Scientist: What is the target, and where does our minibinder sit?

Colleague: It is a putative starvation-induced DNA-binding protein from Bacillota. The 66-residue binder lies against helices and loops that mix nonpolar and charged side chains. All structures and binding outcomes here are computed predictions, not measurements.

Scientist: The target sequence is: MGAGIGLPYEVRLEMALQLDDHQCALNVALHQYRKHHWLTEGAEAFHSLHHLLDEHIEKTSKHIDDIGERVARLGGVPTAHPVTQHELSYIKHEVEGRHSMRDFLRNDLEHELKIQEMLRKTIKRAHELGDWGTVEVLEDILVEREDLAYHLYSVLEDDTLVRGMTHLLDGNYDMAGDRPMPPDSKLQ

The starting binder, our first reference, is: DKKRIISKIKRAPEWANYFLKEIIEEASDDGDDDEEREEEAKRILKAAQVYLENLVEELEEDEEDD

Computed backbone of the complex, before any changes:
Amino acid sequence: MGAGIGLPYEVRLEMALQLDDHQCALNVALHQYRKHHWLTEGAEAFHSLHHLLDEHIEKTSKHIDDIGERVARLGGVPTAHPVTQHELSYIKHEVEGRHSMRDFLRNDLEHELKIQEMLRKTIKRAHELGDWGTVEVLEDILVEREDLAYHLYSVLEDDTLVRGMTHLLDGNYDMAGDRPMPPDSKLQ
Amino acid sequence: DKKRIISKIKRAPEWANYFLKEIIEEASDDGDDDEEREEEAKRILKAAQVYLENLVEELEEDEEDD
């Protein structure tokens, strides 16, 4: 498998399979971040959150590329079909539709914590197998995923920012924003 | 999720086969290495087997069939 990496074939197989799971999961996270990013567009109260999520998207895209290239170098064929990526992922995209912004961020944080758990398992195994190239790639990624999770946690726990966002996040407004629910709107 | 596990079951043997083909194509001009080549193939198959056994355990836990 023309990668030219001086690792035993069985080590390359085991690592490539685990890495492919990670890049599949990160693609699910990427699509979910994009949904949340779109739904913060134009709202002054969400301006900082909109930019934070843009950074999450950019870093997640980079991490996907780093892992996919490592899979290829180890001799695997990174899974690219969106349906298959979703099937292989160890995280699930949230239910479609509009939810409170607090729920969106909680869903994102839950994903990040699962990603961290799964990354740590692979890092430990790569150490055991002497795959130090994989250790280096994943430890760099893990530090950044921890940073992303920290910022999500901080938004959810900041009383000043979260209280303002909680009013907007938990509100039951129609699309125009000047009528209370129920959702019997002619906006469809 | 049974669809996730089924997709993993399909992928692991396919990738193991890629590596087994590479071993065959890199066969030594020195025929004395057939035993080493056989041992490499066994290690690849064992790694795939362990991976699949872990997936079977995951399926059994999901069923919780008492």

Is there any binding benefit from the binder changes Lys8Arg/Tyr51Phe?

Colleague: None, the pair is a predicted liability. In the reference, Lys8 forms a salt bridge with target Asp21, and Tyr51 rests against target Leu17. The variant cannot be placed reliably, so contacts don't explain the loss. We keep the starting design.

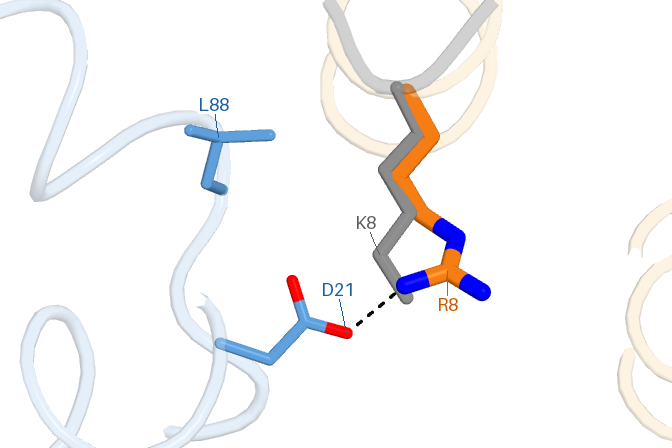
Lys8Arg near target Asp21 and Leu88, with the old side chain gray, the new one orange and target residues blue. These views use one predicted model apiece and draw its polar contacts as dashes; some don't hold up in repeat predictions, and the text doesn't count them.

Scientist: Is the Ile44Val variant going to bind worse?

Colleague: No, it is predicted to bind far better, and becomes the reference. Both side chains, on binder helix 2, touch target Tyr9. Elsewhere, binder Glu22 trades contacts with target Met1 for a salt bridge to target Arg12. Trimming one carbon may let the helices settle more comfortably.

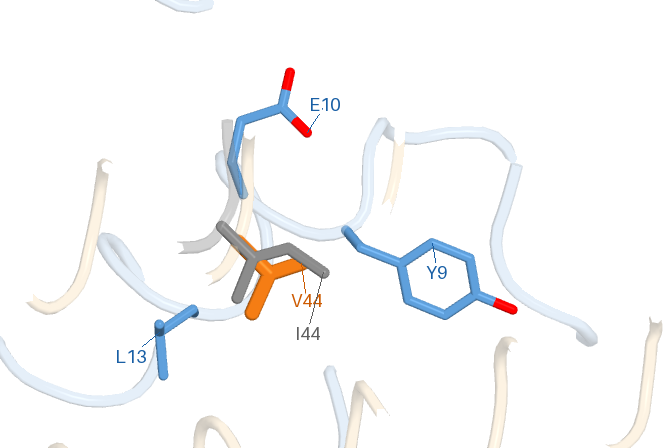
Ile44Val beside target Tyr9, Glu10 and Leu13.

Scientist: Does Ser7Ala/Arg11Lys improve binding?

Colleague: No, it makes predicted binding worse. Alanine gives up serine's hydrogen bond to target Glu87. Arg11 pairs with target Asp20 and Asp21, whereas lysine keeps only the Asp20 bridge, adding a hydrogen bond to target Thr79. This trial cannot separate the two changes.

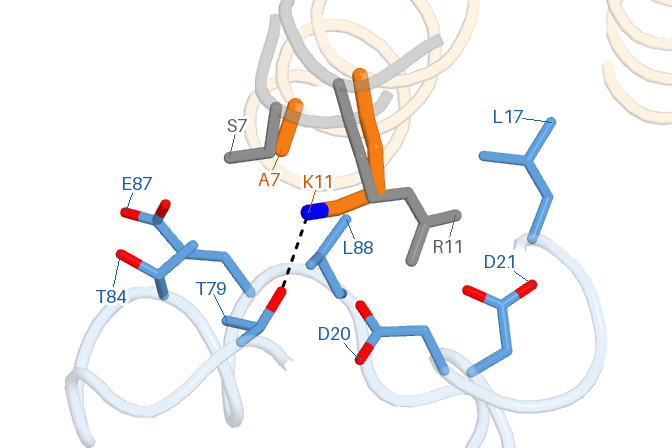
Ser7Ala/Arg11Lys with target Asp20, Asp21, Thr79 and Glu87.

Scientist: Is Lys8Leu/Trp15Ile predicted to bind more strongly?

Colleague: No, its modelled binding is far weaker, with no dependable placement. Lys8 only grazes target Leu88 in this reference, but Trp15 spreads across target Ala16, Leu17, Asp20, Val71, Gly76 and Val77. Isoleucine probably cannot replace that broad ring, though Lys8Leu may contribute too.

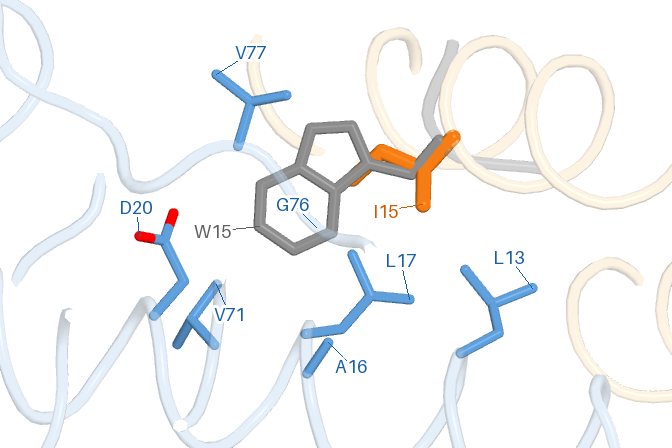
Trp15Ile laid onto the reference pose, with target Leu17, Val71 and Val77.

Scientist: Any binding benefit from Phe19Asn?

Colleague: None, it is a large predicted liability. Phe19, on binder helix 1, nestles among target Tyr9, Arg12, Leu13, Leu74 and Gly75. The variant has no trustworthy pose, but a small polar amide is presumably a poor filler for this mostly nonpolar patch.

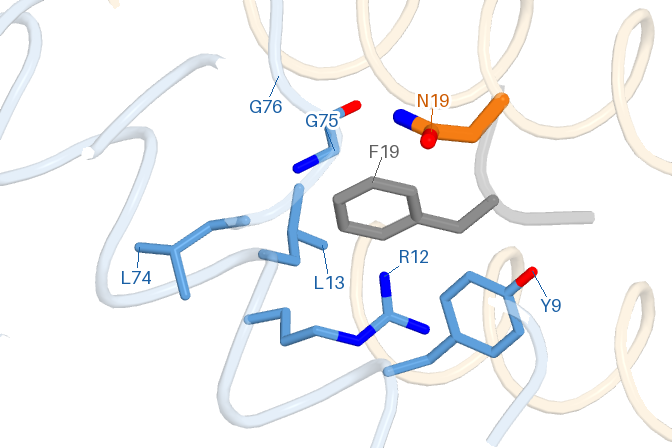
Phe19Asn among target Tyr9, Arg12, Leu13 and Leu74.

Scientist: Is Trp15Arg/Glu26Asp going to bind worse?

Colleague: Yes, worse in the prediction. Arg15 touches target Leu17 and forms a salt bridge with target Asp20, but most of tryptophan's packing disappears. Binder Arg11 loses those same two partners, suggesting the arginines compete. Asp26 keeps the hydrogen bond to target Tyr9 without glutamate's packing.

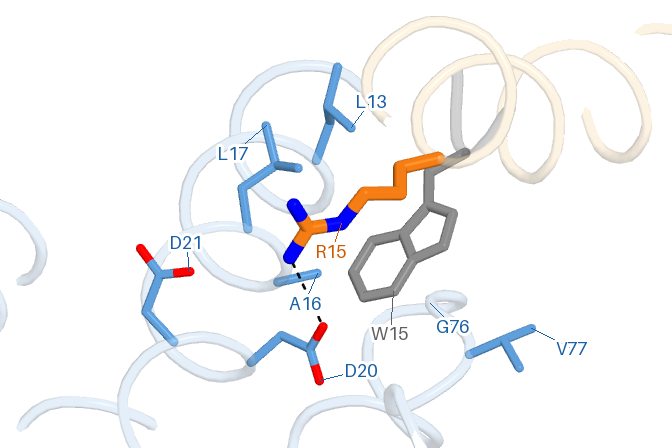
Trp15Arg near target Leu17, Asp20 and Val77.

Scientist: Does Ile23Met improve binding?

Colleague: No, it makes computed binding far worse. Either side chain reaches from helix 1 to target Tyr9. Binder Glu40 loses its contact with that ring, while binder Lys8 and Tyr51 gain contacts elsewhere. The longer methionine may disturb the fit, but the contacts don't account for so large a drop.

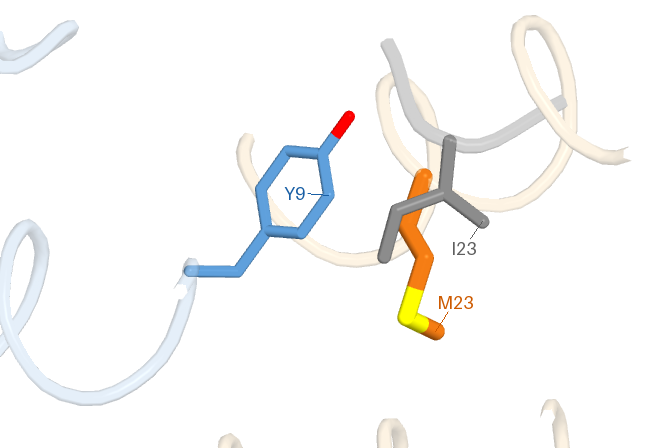
Ile23Met against target Tyr9.

Scientist: Is Lys3Asn/Glu22Val predicted to bind more strongly?

Colleague: No, it is expected to bind more weakly. Binder position 3 hardly reaches target Glu87 either way. Val22 still touches target Tyr9, but lacks glutamate's salt bridge to target Arg12 and hydrogen bond to the backbone of target Ala3. Losing those polar links is the likelier cause.

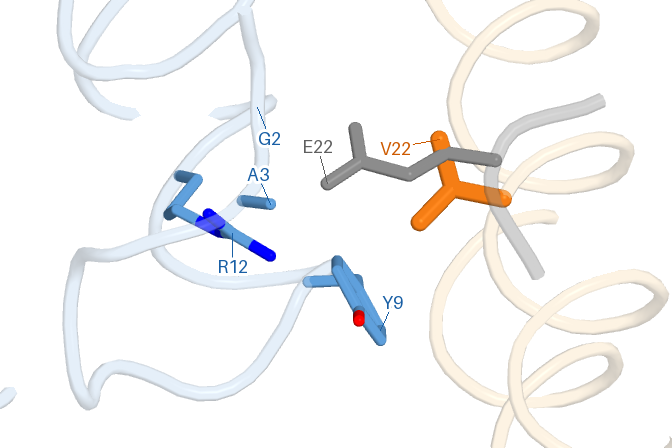
Glu22Val with target Ala3, Tyr9 and Arg12.

Scientist: Any binding benefit from Glu40Asp/Val44Arg?

Colleague: None, predicted binding falls sharply. Both original residues lean on target Tyr9 from helix 2, and the variant finds no convincing position. Since even isoleucine fares worse than valine at binder position 44, arginine may be too bulky, although Glu40Asp could share the blame.

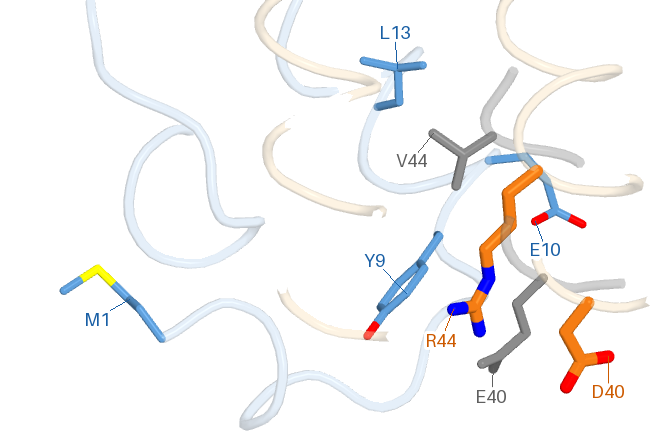
Glu40Asp/Val44Arg near target Met1, Tyr9, Glu10 and Leu13.

Scientist: Is Lys3Glu/Glu26Asp going to bind worse?

Colleague: No, better by prediction, and both changes join Val44 in the reference. Binder position 3 still only brushes target Glu87. Asp26 retains the hydrogen bond to target Tyr9 but sheds the packing against it. These contacts leave the gain unexplained.

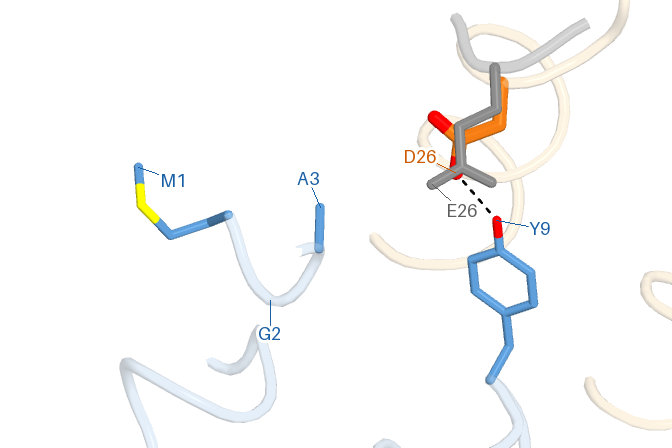
Glu26Asp beside target Met1, Gly2, Ala3 and Tyr9.

Scientist: Does Ser7Ala/Ala16Met improve binding?

Colleague: Yes, modelled binding improves, and this becomes the reference. Ala7 replaces serine's hydrogen bond to target Glu87 with packing, and stays against target Leu88, a suitable neighbor for a methyl group. Binder position 16 just skims target Leu13 before and after. Binder Arg4 gains a salt bridge to target Asp21, which may help, but neither change can be credited alone.

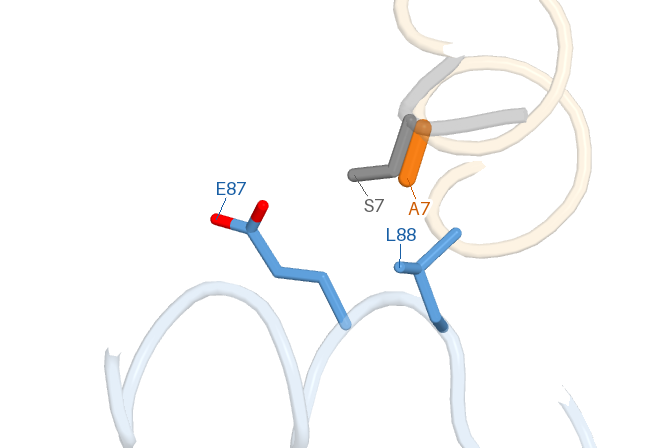
Ser7Ala next to target Glu87 and Leu88.

Scientist: Is Arg11Lys alone predicted to bind more strongly?

Colleague: No, the prediction is weaker binding. Lysine keeps target Asp20 and Leu88, but loses the bridge to target Asp21 and the packing against target Leu17. Binder Ala7 also leaves target Glu87. Arginine's longer reach and broad charged tip seem better able to span this patch.

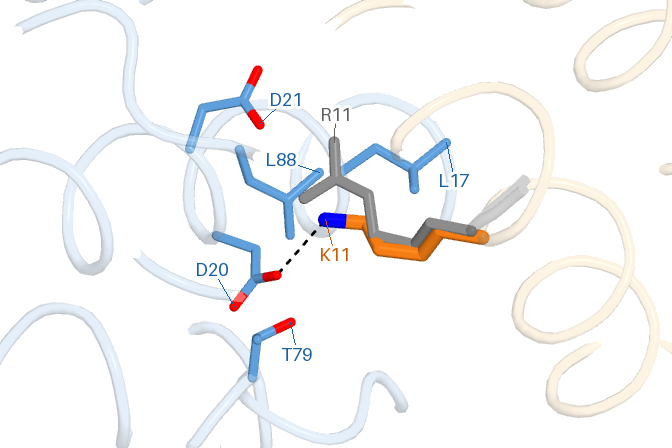
Arg11Lys with target Leu17, Asp20, Asp21 and Leu88.

Scientist: Any binding benefit from Arg11Lys/Tyr18Met?

Colleague: None, it is a computed liability. Lysine loses the same contacts as before, while Met18, on helix 1, touches target Val77 as tyrosine does. Lysine could explain the decline, so methionine's own effect is unclear.

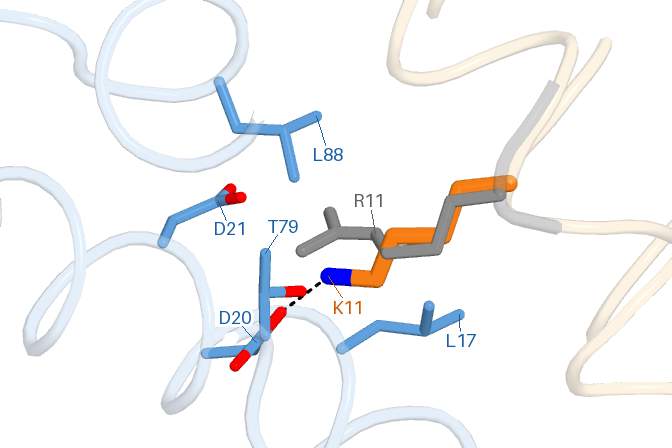
Arg11Lys near target Leu17, Asp20, Asp21 and Thr79.

Scientist: Is Arg11Lys/Glu40Ala going to bind worse?

Colleague: Yes, it is predicted to be worse. Here lysine bridges both target Asp20 and Asp21, but no longer lies against target Leu17 or Leu88. Ala40 stays on target Tyr9 without glutamate's hydrogen bond to the backbone of target Met1. Either loss could matter, but in none of these trials does lysine reproduce all of arginine's contacts.

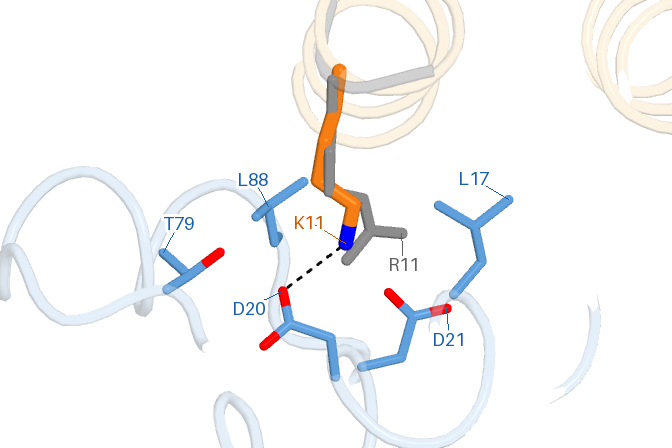
Arg11Lys among target Leu17, Asp20, Asp21 and Leu88.

Scientist: Does Tyr18Met/Ile23Val improve binding?

Colleague: No, expected binding is worse. Met18 and Val23 keep their respective contacts with target Val77 and Tyr9. Despite some added packing elsewhere, the binder loses the Lys8 bridge to target Asp21, the Glu22 bridge to target Arg12 and the Glu40 hydrogen bond to target Met1. The smaller side chains may shift how it sits.

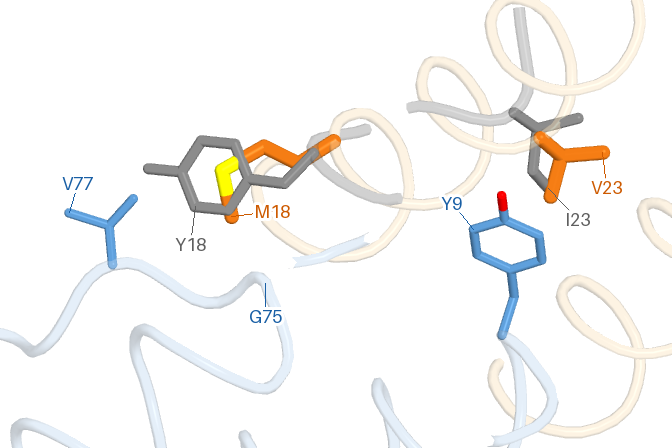
Tyr18Met/Ile23Val with target Tyr9, Gly75 and Val77.

Scientist: Which design comes out best overall?

Colleague: The one carrying Lys3Glu/Ser7Ala/Ala16Met/Glu26Asp/Ile44Val. It is predicted to bind far better than the start, with a confidently modelled interface. Its sequence is: DKERIIAKIKRAPEWMNYFLKEIIEDASDDGDDDEEREEEAKRVLKAAQVYLENLVEELEEDEEDD

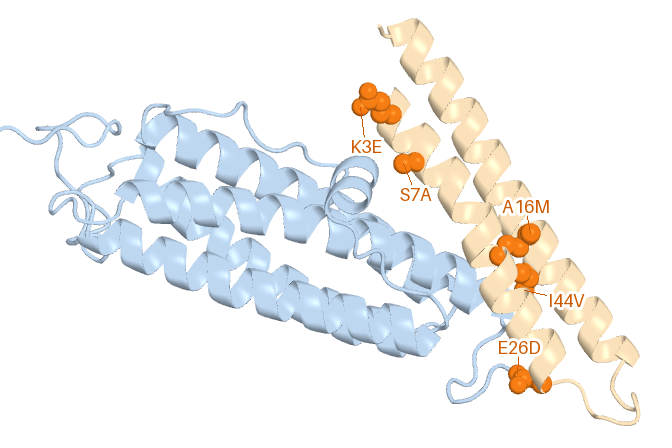
The final complex, with the target pale blue, the binder pale orange and side chains that differ from the start as orange spheres.

Scientist: So what does this target want from a binder?

Colleague: The predictions favor an aromatic core on helix 1, with Trp15 over target Leu17, Val71 and Val77, and Phe19 against target Leu13 and Leu74. Charged residues flank it: Arg11 bridges target Asp20 and Asp21 while touching the nearby leucines, and Glu22 pairs with target Arg12.

Around target Tyr9, size seems critical, favoring binder Ile23 and Val44, with Asp26 supplying a hydrogen bond and Glu40 alongside. The support for binder Glu3, Ala7, Met16 and Asp26 comes only from paired changes.

The predictions argue against lysine at binder position 11, asparagine at 19, methionine at 23 and larger side chains at 44. Paired changes also caution against giving up the Trp15 ring or the Glu22 carboxylate.